Designing a nanobody against a DUF222 domain-containing protein

The nanobody in this study covers a mostly helical surface of a DUF222 domain-containing protein from Actinomycetes, where hydrophobic side chains lie among charged and polar ones. Every structure and binding effect described here is computed rather than measured.

Target sequence: MPGAGYPEDAPLEDTMSTRADHGHELIPRPEPTPEALRAALAVVAPGRLTEMRAGKDEAFAKAVQWQSLSPVQSWVLLWARDIEIARRPDLSTRYVRARADLEHEDPLIAESALRDLGAVLDEAMNV

Starting nanobody: QVQLVESGGGLVQAGDSLRLSCAASGRTFSYLYSGWFRQALGKEREFVAVIWSGSKFTYYTDSVKGRFTISRDNAKNTVYLQMNSLKPEDTAVYYCARRLQFDSPNFDGEESYDYWGQGTQVTVSS

Modelled complex:
Amino acid sequence: MPGAGYPEDAPLEDTMSTRADHGHELIPRPEPTPEALRAALAVVAPGRLTEMRAGKDEAFAKAVQWQSLSPVQSWVLLWARDIEIARRPDLSTRYVRARADLEHEDPLIAESALRDLGAVLDEAMNV
Amino acid sequence: QVQLVESGGGLVQAGDSLRLSCAASGRTFSYLYSGWFRQALGKEREFVAVIWSGSKFTYYTDSVKGRFTISRDNAKNTVYLQMNSLKPEDTAVYYCARRLQFDSPNFDGEESYDYWGQGTQVTVSS
Repeated sequence: MPGAGYPEDAPLEDTMSTRADHGHELIPRPEPTPEALRAALAVVAPGRLTEMRAGKDEAFAKAVQWQSLSPVQSWVLLWARDIEIARRPDLSTRYVRARADLEHEDPLIAESALRDLGAVLDEAMNV
Repeated sequence: QVQLVESGGGLVQAGDSLRLSCAASGRTFSYLYSGWFRQALGKEREFVAVIWSGSKFTYYTDSVKGRFTISRDNAKNTVYLQMNSLKPEDTAVYYCARRLQFDSPNFDGEESYDYWGQGTQVTVSS
């Protein structure tokens, strides 16, 4: 996650306690609604806003076609997960590392990376 | 590359159960999603269920919730679809699919999946 490595450096002398909070958060966790997710994404990963909007349009079209809220619910779940990872540098660091190791030549490392990635995604989904 | 082979389809009566399997060959432990889709005669292919690799996340289309269960066995590189309380409306060719890329597309869209199996027929008679 570019830029996310720099912490919310507290103004002036007050950095030590923010570092230890529970894993630093760049923003509070948004409500799992389209508007709150869009607002959060605009802060943590604005370059993905076009992708988010296109996916929402597709999810809405499918919901009408299928007469079902399932596509909209899946869209919310996926973006809430990605925003959770992006807003928490501890999660984003683990995500990037696990992703890189999935292609490792050593199959033991690649298998471990898959488990690590799953753990990050489970934590981001907060179930 | 990755090859996916579905098995377990067949002809059953309404109320019966079937378990579909999707075995992958090749190097496949880097997938992000594994999903099931189905296509009834004369209809568009539709999403059924998804399971995330390495996590507890699963999701189902409304018409199968409570009846179908997706699961995985990573040691066997296999994903399953347990289908209980089958109805004639479940009659379709069932396809498994996998996404290997690490971006975040909608998991219920066909375009989000990189690899597809050949399909297995499930026919539910009344």

Residues are numbered sequentially along each chain, not by an antibody scheme. Each design makes substitutions in the parent sequence, meaning the best nanobody so far, within its binding loops CDR1, CDR2 and CDR3.

1. Problem: Is G54D+F107E a poorer binder than the parent sequence? Solution: Yes, it is predicted to be far poorer. In the parent, CDR2's G54 grazes the target helix bearing D122, and CDR3's F107 rests on target S74 and L78. The variant has no reliable pose, perhaps because one new carboxylate approaches an acid and the other faces a leucine.

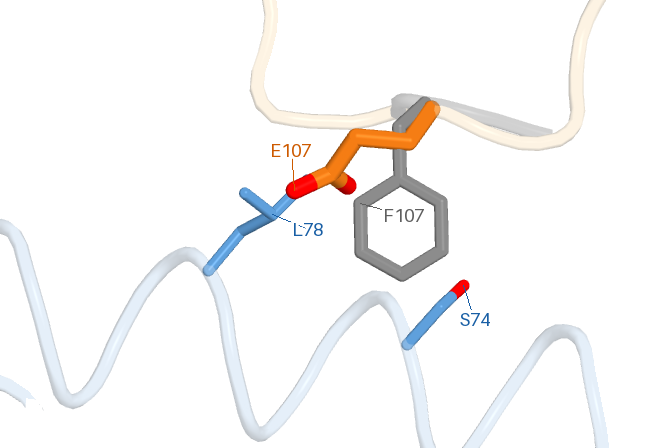
F107E overlaid on the parent's pose, with the old side chain gray, the new one orange, and target S74 and L78 blue. These views use one predicted model apiece and draw its polar contacts as dashes; the text goes by what most predictions agree on, which may be fewer bonds.

2. Problem: Does R27L+S55K make a better or a worse binder? Solution: A far worse one, by prediction. R27 in CDR1 has no lasting target contact, whereas S55 in CDR2 sits against target G118 and hydrogen-bonds to D122. Lysine may be too long for that spot, though the variant cannot be placed confidently.

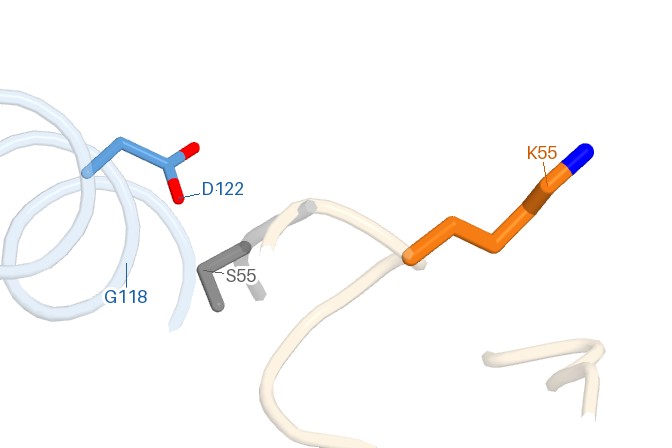
S55K overlaid on the parent's pose, beside target G118 and D122.

3. Problem: Is Y59D+P105A likely to hurt the interaction? Solution: Yes, the predicted harm is large. CDR2's Y59 lies across target S70, Q73, S74 and L77, while CDR3's P105 only brushes target L78. No dependable pose emerges. Aspartate probably cannot replace the ring's broad packing, and losing proline may loosen CDR3.

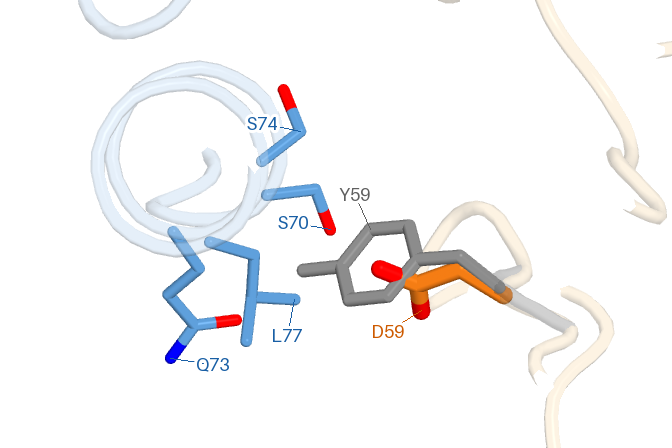
Y59D overlaid on the parent's pose, with target S70, Q73, S74 and L77.

4. Problem: Is W52F a gain, a loss or a wash? Solution: A predicted wash, so the parent sequence stays. Both rings at this CDR2 position pack against target L121, suggesting that the smaller one suffices.

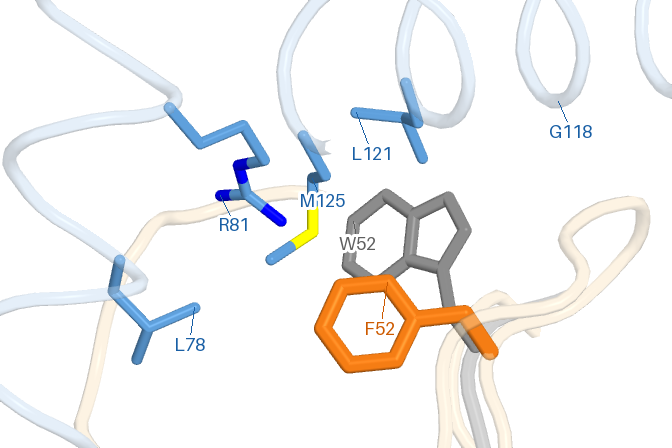
W52F among target L78, R81, G118, L121 and M125.

5. Problem: Will S55Y+F57K bind the target worse? Solution: Yes, far worse in the model. The parent's S55 hydrogen-bonds to target D122, and its CDR2 neighbour F57 covers target L77 and M125. The variant finds no convincing placement. Crowding at 55, a charge on the hydrophobic patch, or both could be responsible.

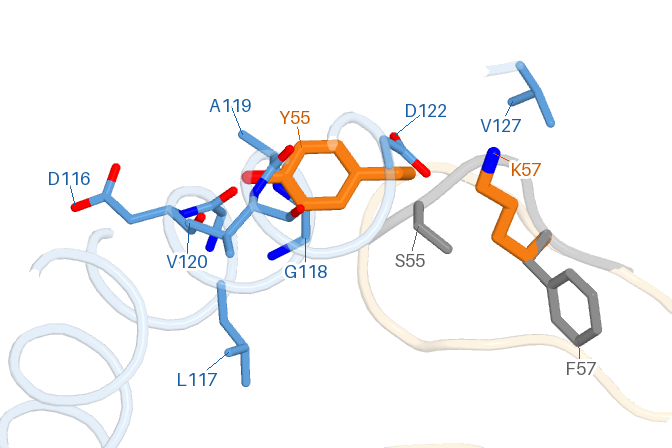
S55Y+F57K overlaid on the parent's pose, near target residues including G118, A119 and D122.

6. Problem: Is Y59F+D108E a poorer binder than the parent sequence? Solution: No, it is predicted to be better, and both substitutions carry forward. F59 keeps tyrosine's packing without its hydrogen bonds. In CDR3, E108 gives up aspartate's salt bridge to target K62, retains target P71 and S74, and adds packing on W66 and a hydrogen bond to S70. Framework E44 and D62 lose hydrogen bonds to target Q65 and S70, respectively. Glutamate's reach may outweigh these losses, but neither substitution can be credited alone.

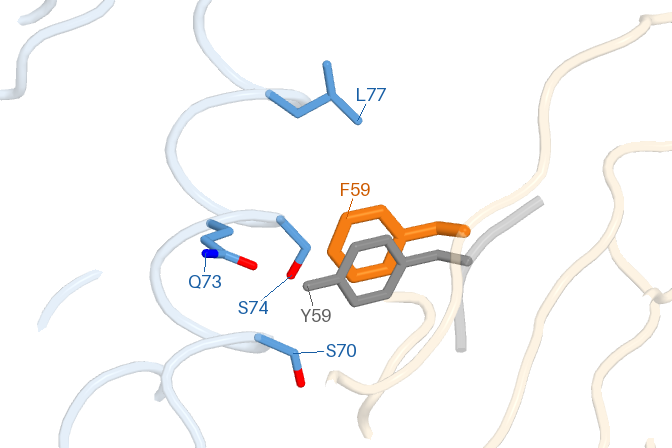
Y59F beside target S70, Q73, S74 and L77.

7. Problem: Does F59Y+S112K turn this into a better or a worse binder? Solution: A much worse one, as computed, with no trustworthy pose. The parent's F59 packs along target S70, Q73, S74 and L77, while CDR3's S112 makes no persistent contact. Tyrosine fits at 59 in the starting design, so the contacts do not explain the drop.

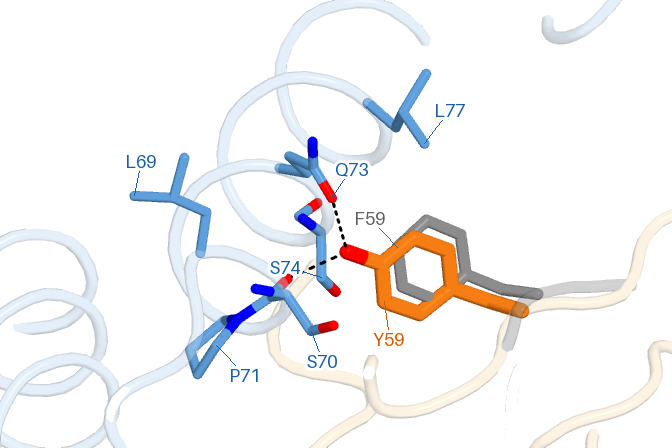
F59Y with target L69, S70, P71, Q73, S74 and L77.

8. Problem: Should S55D+E108I be expected to hurt the interaction? Solution: Yes, it is predicted to hurt. D55 loses serine's contacts with target G118 and D122, plausibly through repulsion between acids, and binder K56 loses its backbone bond to D122. I108 still packs on target W66, P71 and S74, but its side chain cannot hydrogen-bond. New contacts elsewhere, including binder F102 on target L102, apparently do not compensate.

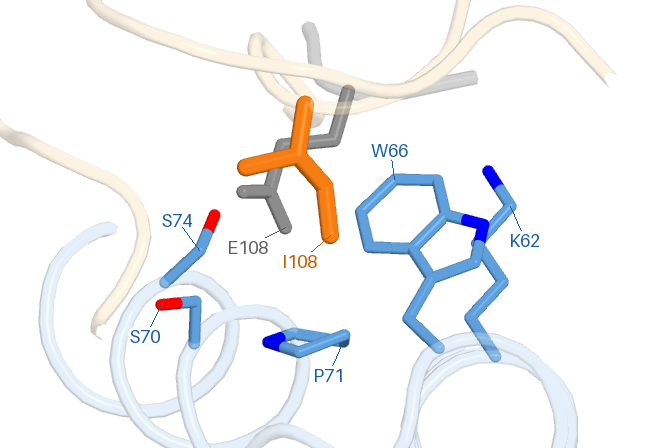
E108I with target K62, W66, S70, P71 and S74.

9. Problem: Gain, loss or wash for S55G+F107R? Solution: A large predicted loss. Glycine removes the hydroxyl that bonds to target D122, and arginine brings charge to where phenylalanine meets target S74 and L78. Either might explain why no reliable complex is found.

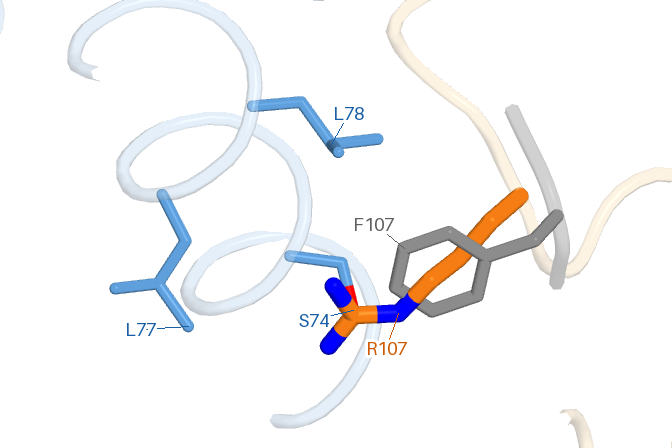
F107R near target S74, L77 and L78.

10. Problem: Is S30H+K56G going to bind worse? Solution: Yes, predicted binding is far worse. CDR1's S30 only skims target L114, and CDR2's K56 bonds to target D122 through its backbone. Glycine could keep that bond but may make the loop too flexible. With the variant's pose uncertain, this remains a guess.

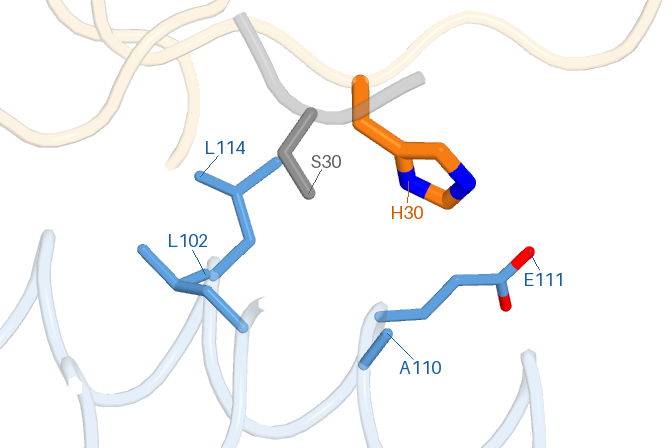
S30H near target L102, A110, E111 and L114.

11. Problem: Does S30R+Q101L bind more poorly than the parent sequence? Solution: No, it is modelled as better and becomes the parent. R30 packs on target A110 and L114, extending serine's glancing contact. In CDR3, where Q101 has no steady partner, L101 packs on target L102 and E103 and bonds through its backbone to target R99. Binder E44 regains target Q65, while binder S53 and F102 lose packing. The newly covered surface probably helps, though each substitution's share is unknown.

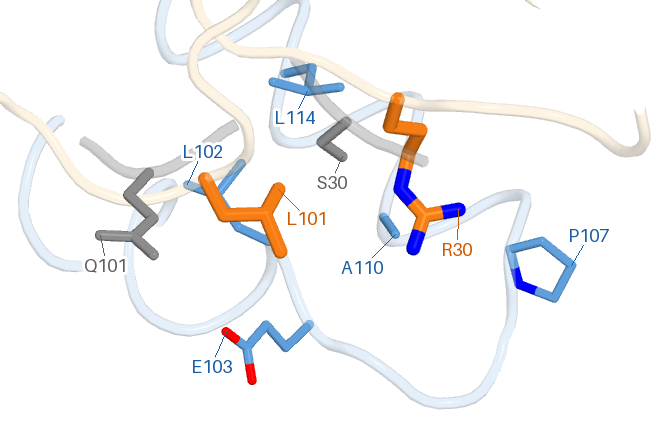
S30R+Q101L with target L102, E103, P107, A110 and L114.

12. Problem: Would you judge R30P+F59N a better or a worse binder? Solution: Far worse, by prediction, and without a settled pose. Proline lacks arginine's reach toward target A110 and L114 and may distort CDR1. Small, polar asparagine probably cannot match the ring's cover of target S70, Q73 and S74.

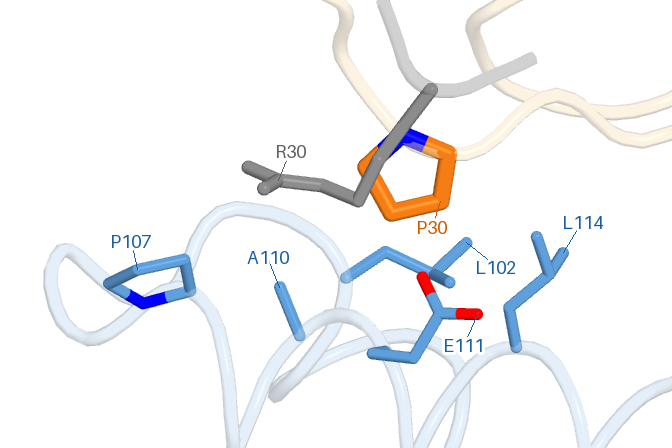
R30P near target L102, P107, A110, E111 and L114.

13. Problem: Is P105V+E108K likely to weaken the interaction? Solution: Yes, severely, according to the model. The parent's P105 lightly touches target E51 and L78, while its E108 hydrogen-bonds to target S70 and S74. The variant cannot be positioned reliably. Lysine's inability to accept those bonds may matter, as may a reshaped CDR3.

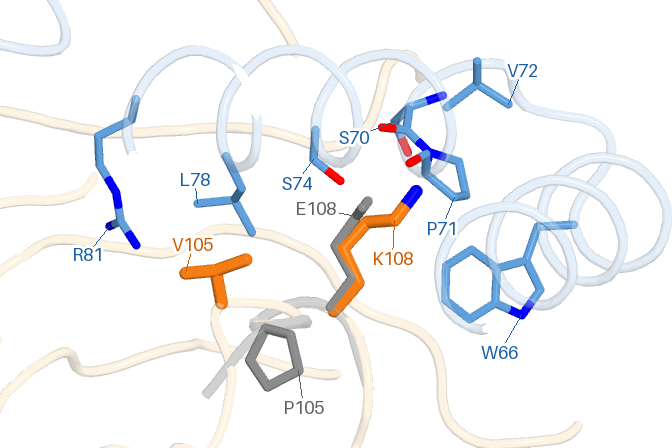
P105V+E108K overlaid on the parent's pose, with target residues including W66, S70, P71, S74 and L78.

14. Problem: Is F59L+L101W a gain, a loss or a wash? Solution: A large computed loss, leaving the binding geometry unresolved. Leucine removes the flat ring lying on target S70, Q73 and S74, and tryptophan may be too bulky beside target L102 and E103.

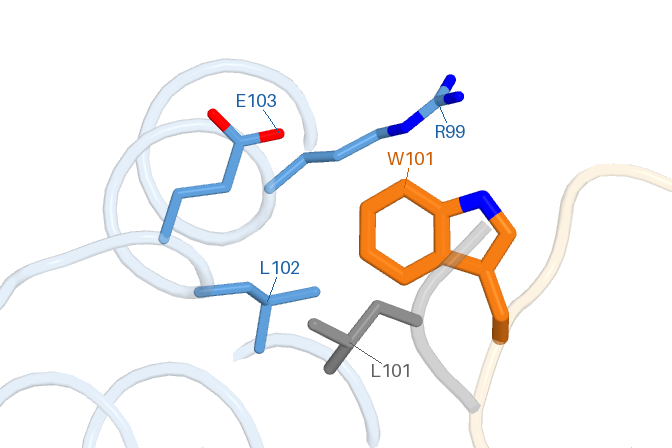
L101W beside target R99, L102 and E103.

15. Problem: Will L32Y+D103G bind the target worse? Solution: Yes, it is expected to. CDR1's L32 grazes target R99 and L117, and CDR3's D103 hydrogen-bonds to target Y95. Neither replacement holds a contact, which seems to outweigh new packing by binder Y31 and F57.

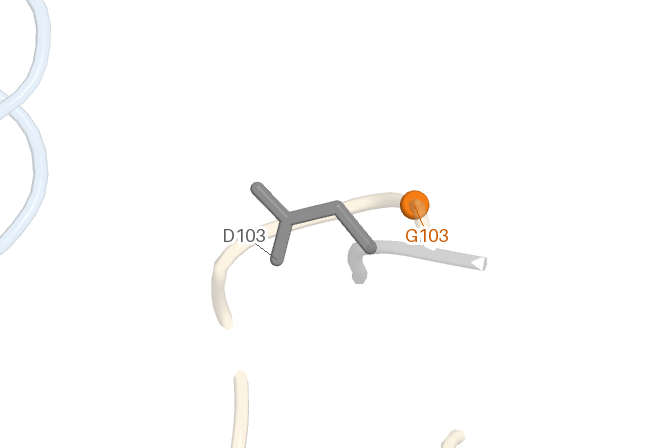
D103G, with the parent laid onto the new pose and no target residue near enough to draw.

16. Problem: Is G54R a weaker binder than the parent sequence? Solution: No, it is predicted to be stronger and is kept. Where glycine hardly meets the helix, arginine forms a salt bridge with target E111 and packs along target L114 and R115. Binder N106 also gains a hydrogen bond to target K62. These gains appear to outweigh the like charge of target R115 and binder S55's lost packing on target G118.

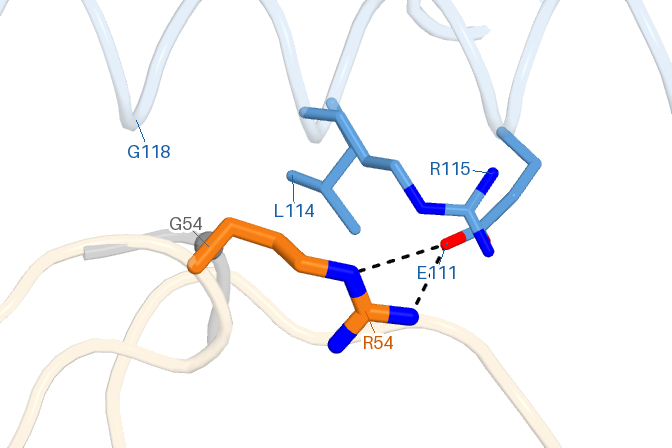
G54R with target E111, L114, R115 and G118.

17. Problem: Does N106S make a better or a worse binder? Solution: Neither; predicted binding is comparable, and the parent sequence stays. CDR3's N106 hydrogen-bonds to target E58 and K62, whereas serine merely brushes target L78. Those bonds may add little, perhaps because water can replace them.

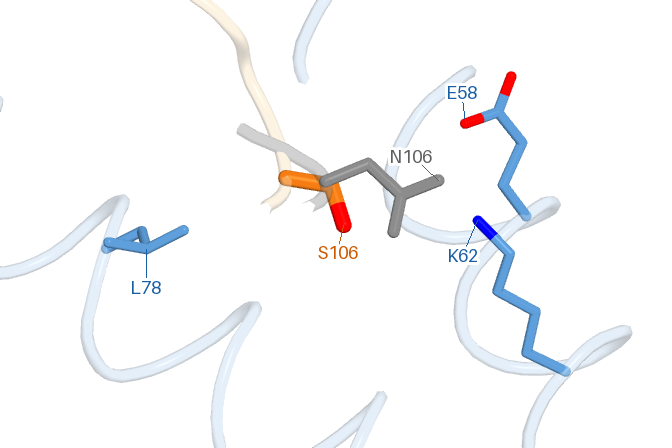
N106S near target E58, K62 and L78.

18. Problem: Is F57Y+E111L likely to hurt the interaction? Solution: Yes, greatly, in a prediction that yields no credible pose. Tyrosine adds a hydroxyl where F57 meets the target's hydrophobic L77 and M125. Replacing the binder's E111 in CDR3 removes a like charge near target E58, which looks helpful but might disturb the loop. The two effects cannot be separated.

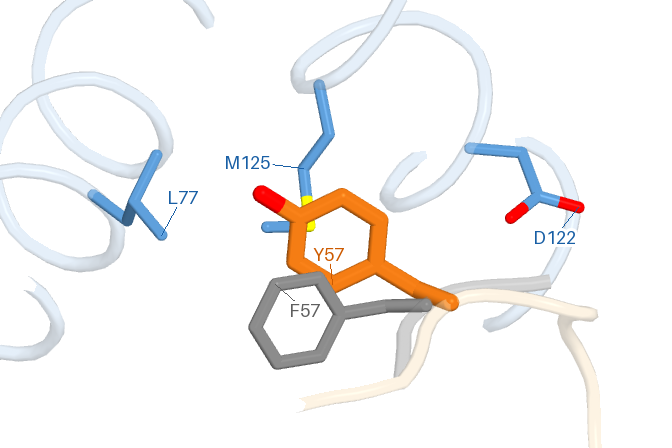
F57Y overlaid on the parent's pose, with target L77, D122 and M125.

The best overall is design 16, which carries S30R+G54R+Y59F+Q101L+D108E. It is predicted to bind far better than the starting nanobody, with a confidently modelled interface.

Final sequence: QVQLVESGGGLVQAGDSLRLSCAASGRTFRYLYSGWFRQALGKEREFVAVIWSRSKFTFYTDSVKGRFTISRDNAKNTVYLQMNSLKPEDTAVYYCARRLLFDSPNFEGEESYDYWGQGTQVTVSS

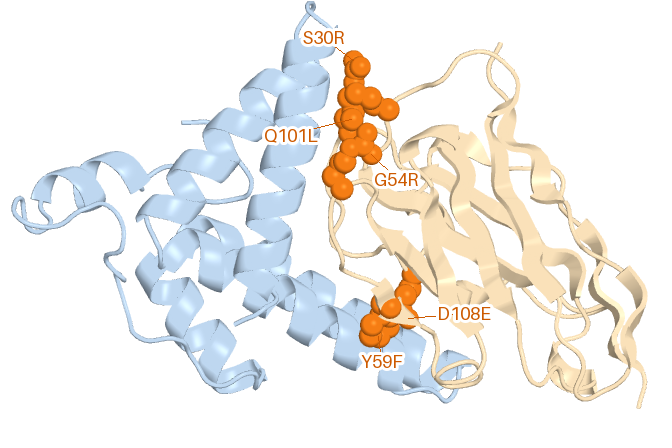
The final complex, with the target pale blue, the binder pale orange and side chains that differ from the start as orange spheres.

Against this target, the predictions favor phenylalanines at binder positions 57, 59 and 107, covering target S74, L77, L78 and M125, while position 52 accepts tryptophan or phenylalanine. Around these rings they favor serine at 55 and the backbone of K56 against target D122, glutamate at 108 for target S70 and S74, and arginine at 54 for target E111. Arginine at 30 and leucine at 101 are favored together, extending the packing toward target L114 and L102. Binder D103, finally paired with target R81, appears worth keeping, whereas N106 can give way to serine.

The predictions disfavor designs that put charged or small polar residues in place of the rings, replace S55, remove the acid at 108, or introduce glycine at 56 or 103. These warnings all come from paired substitutions, so the blame on any single position is an inference.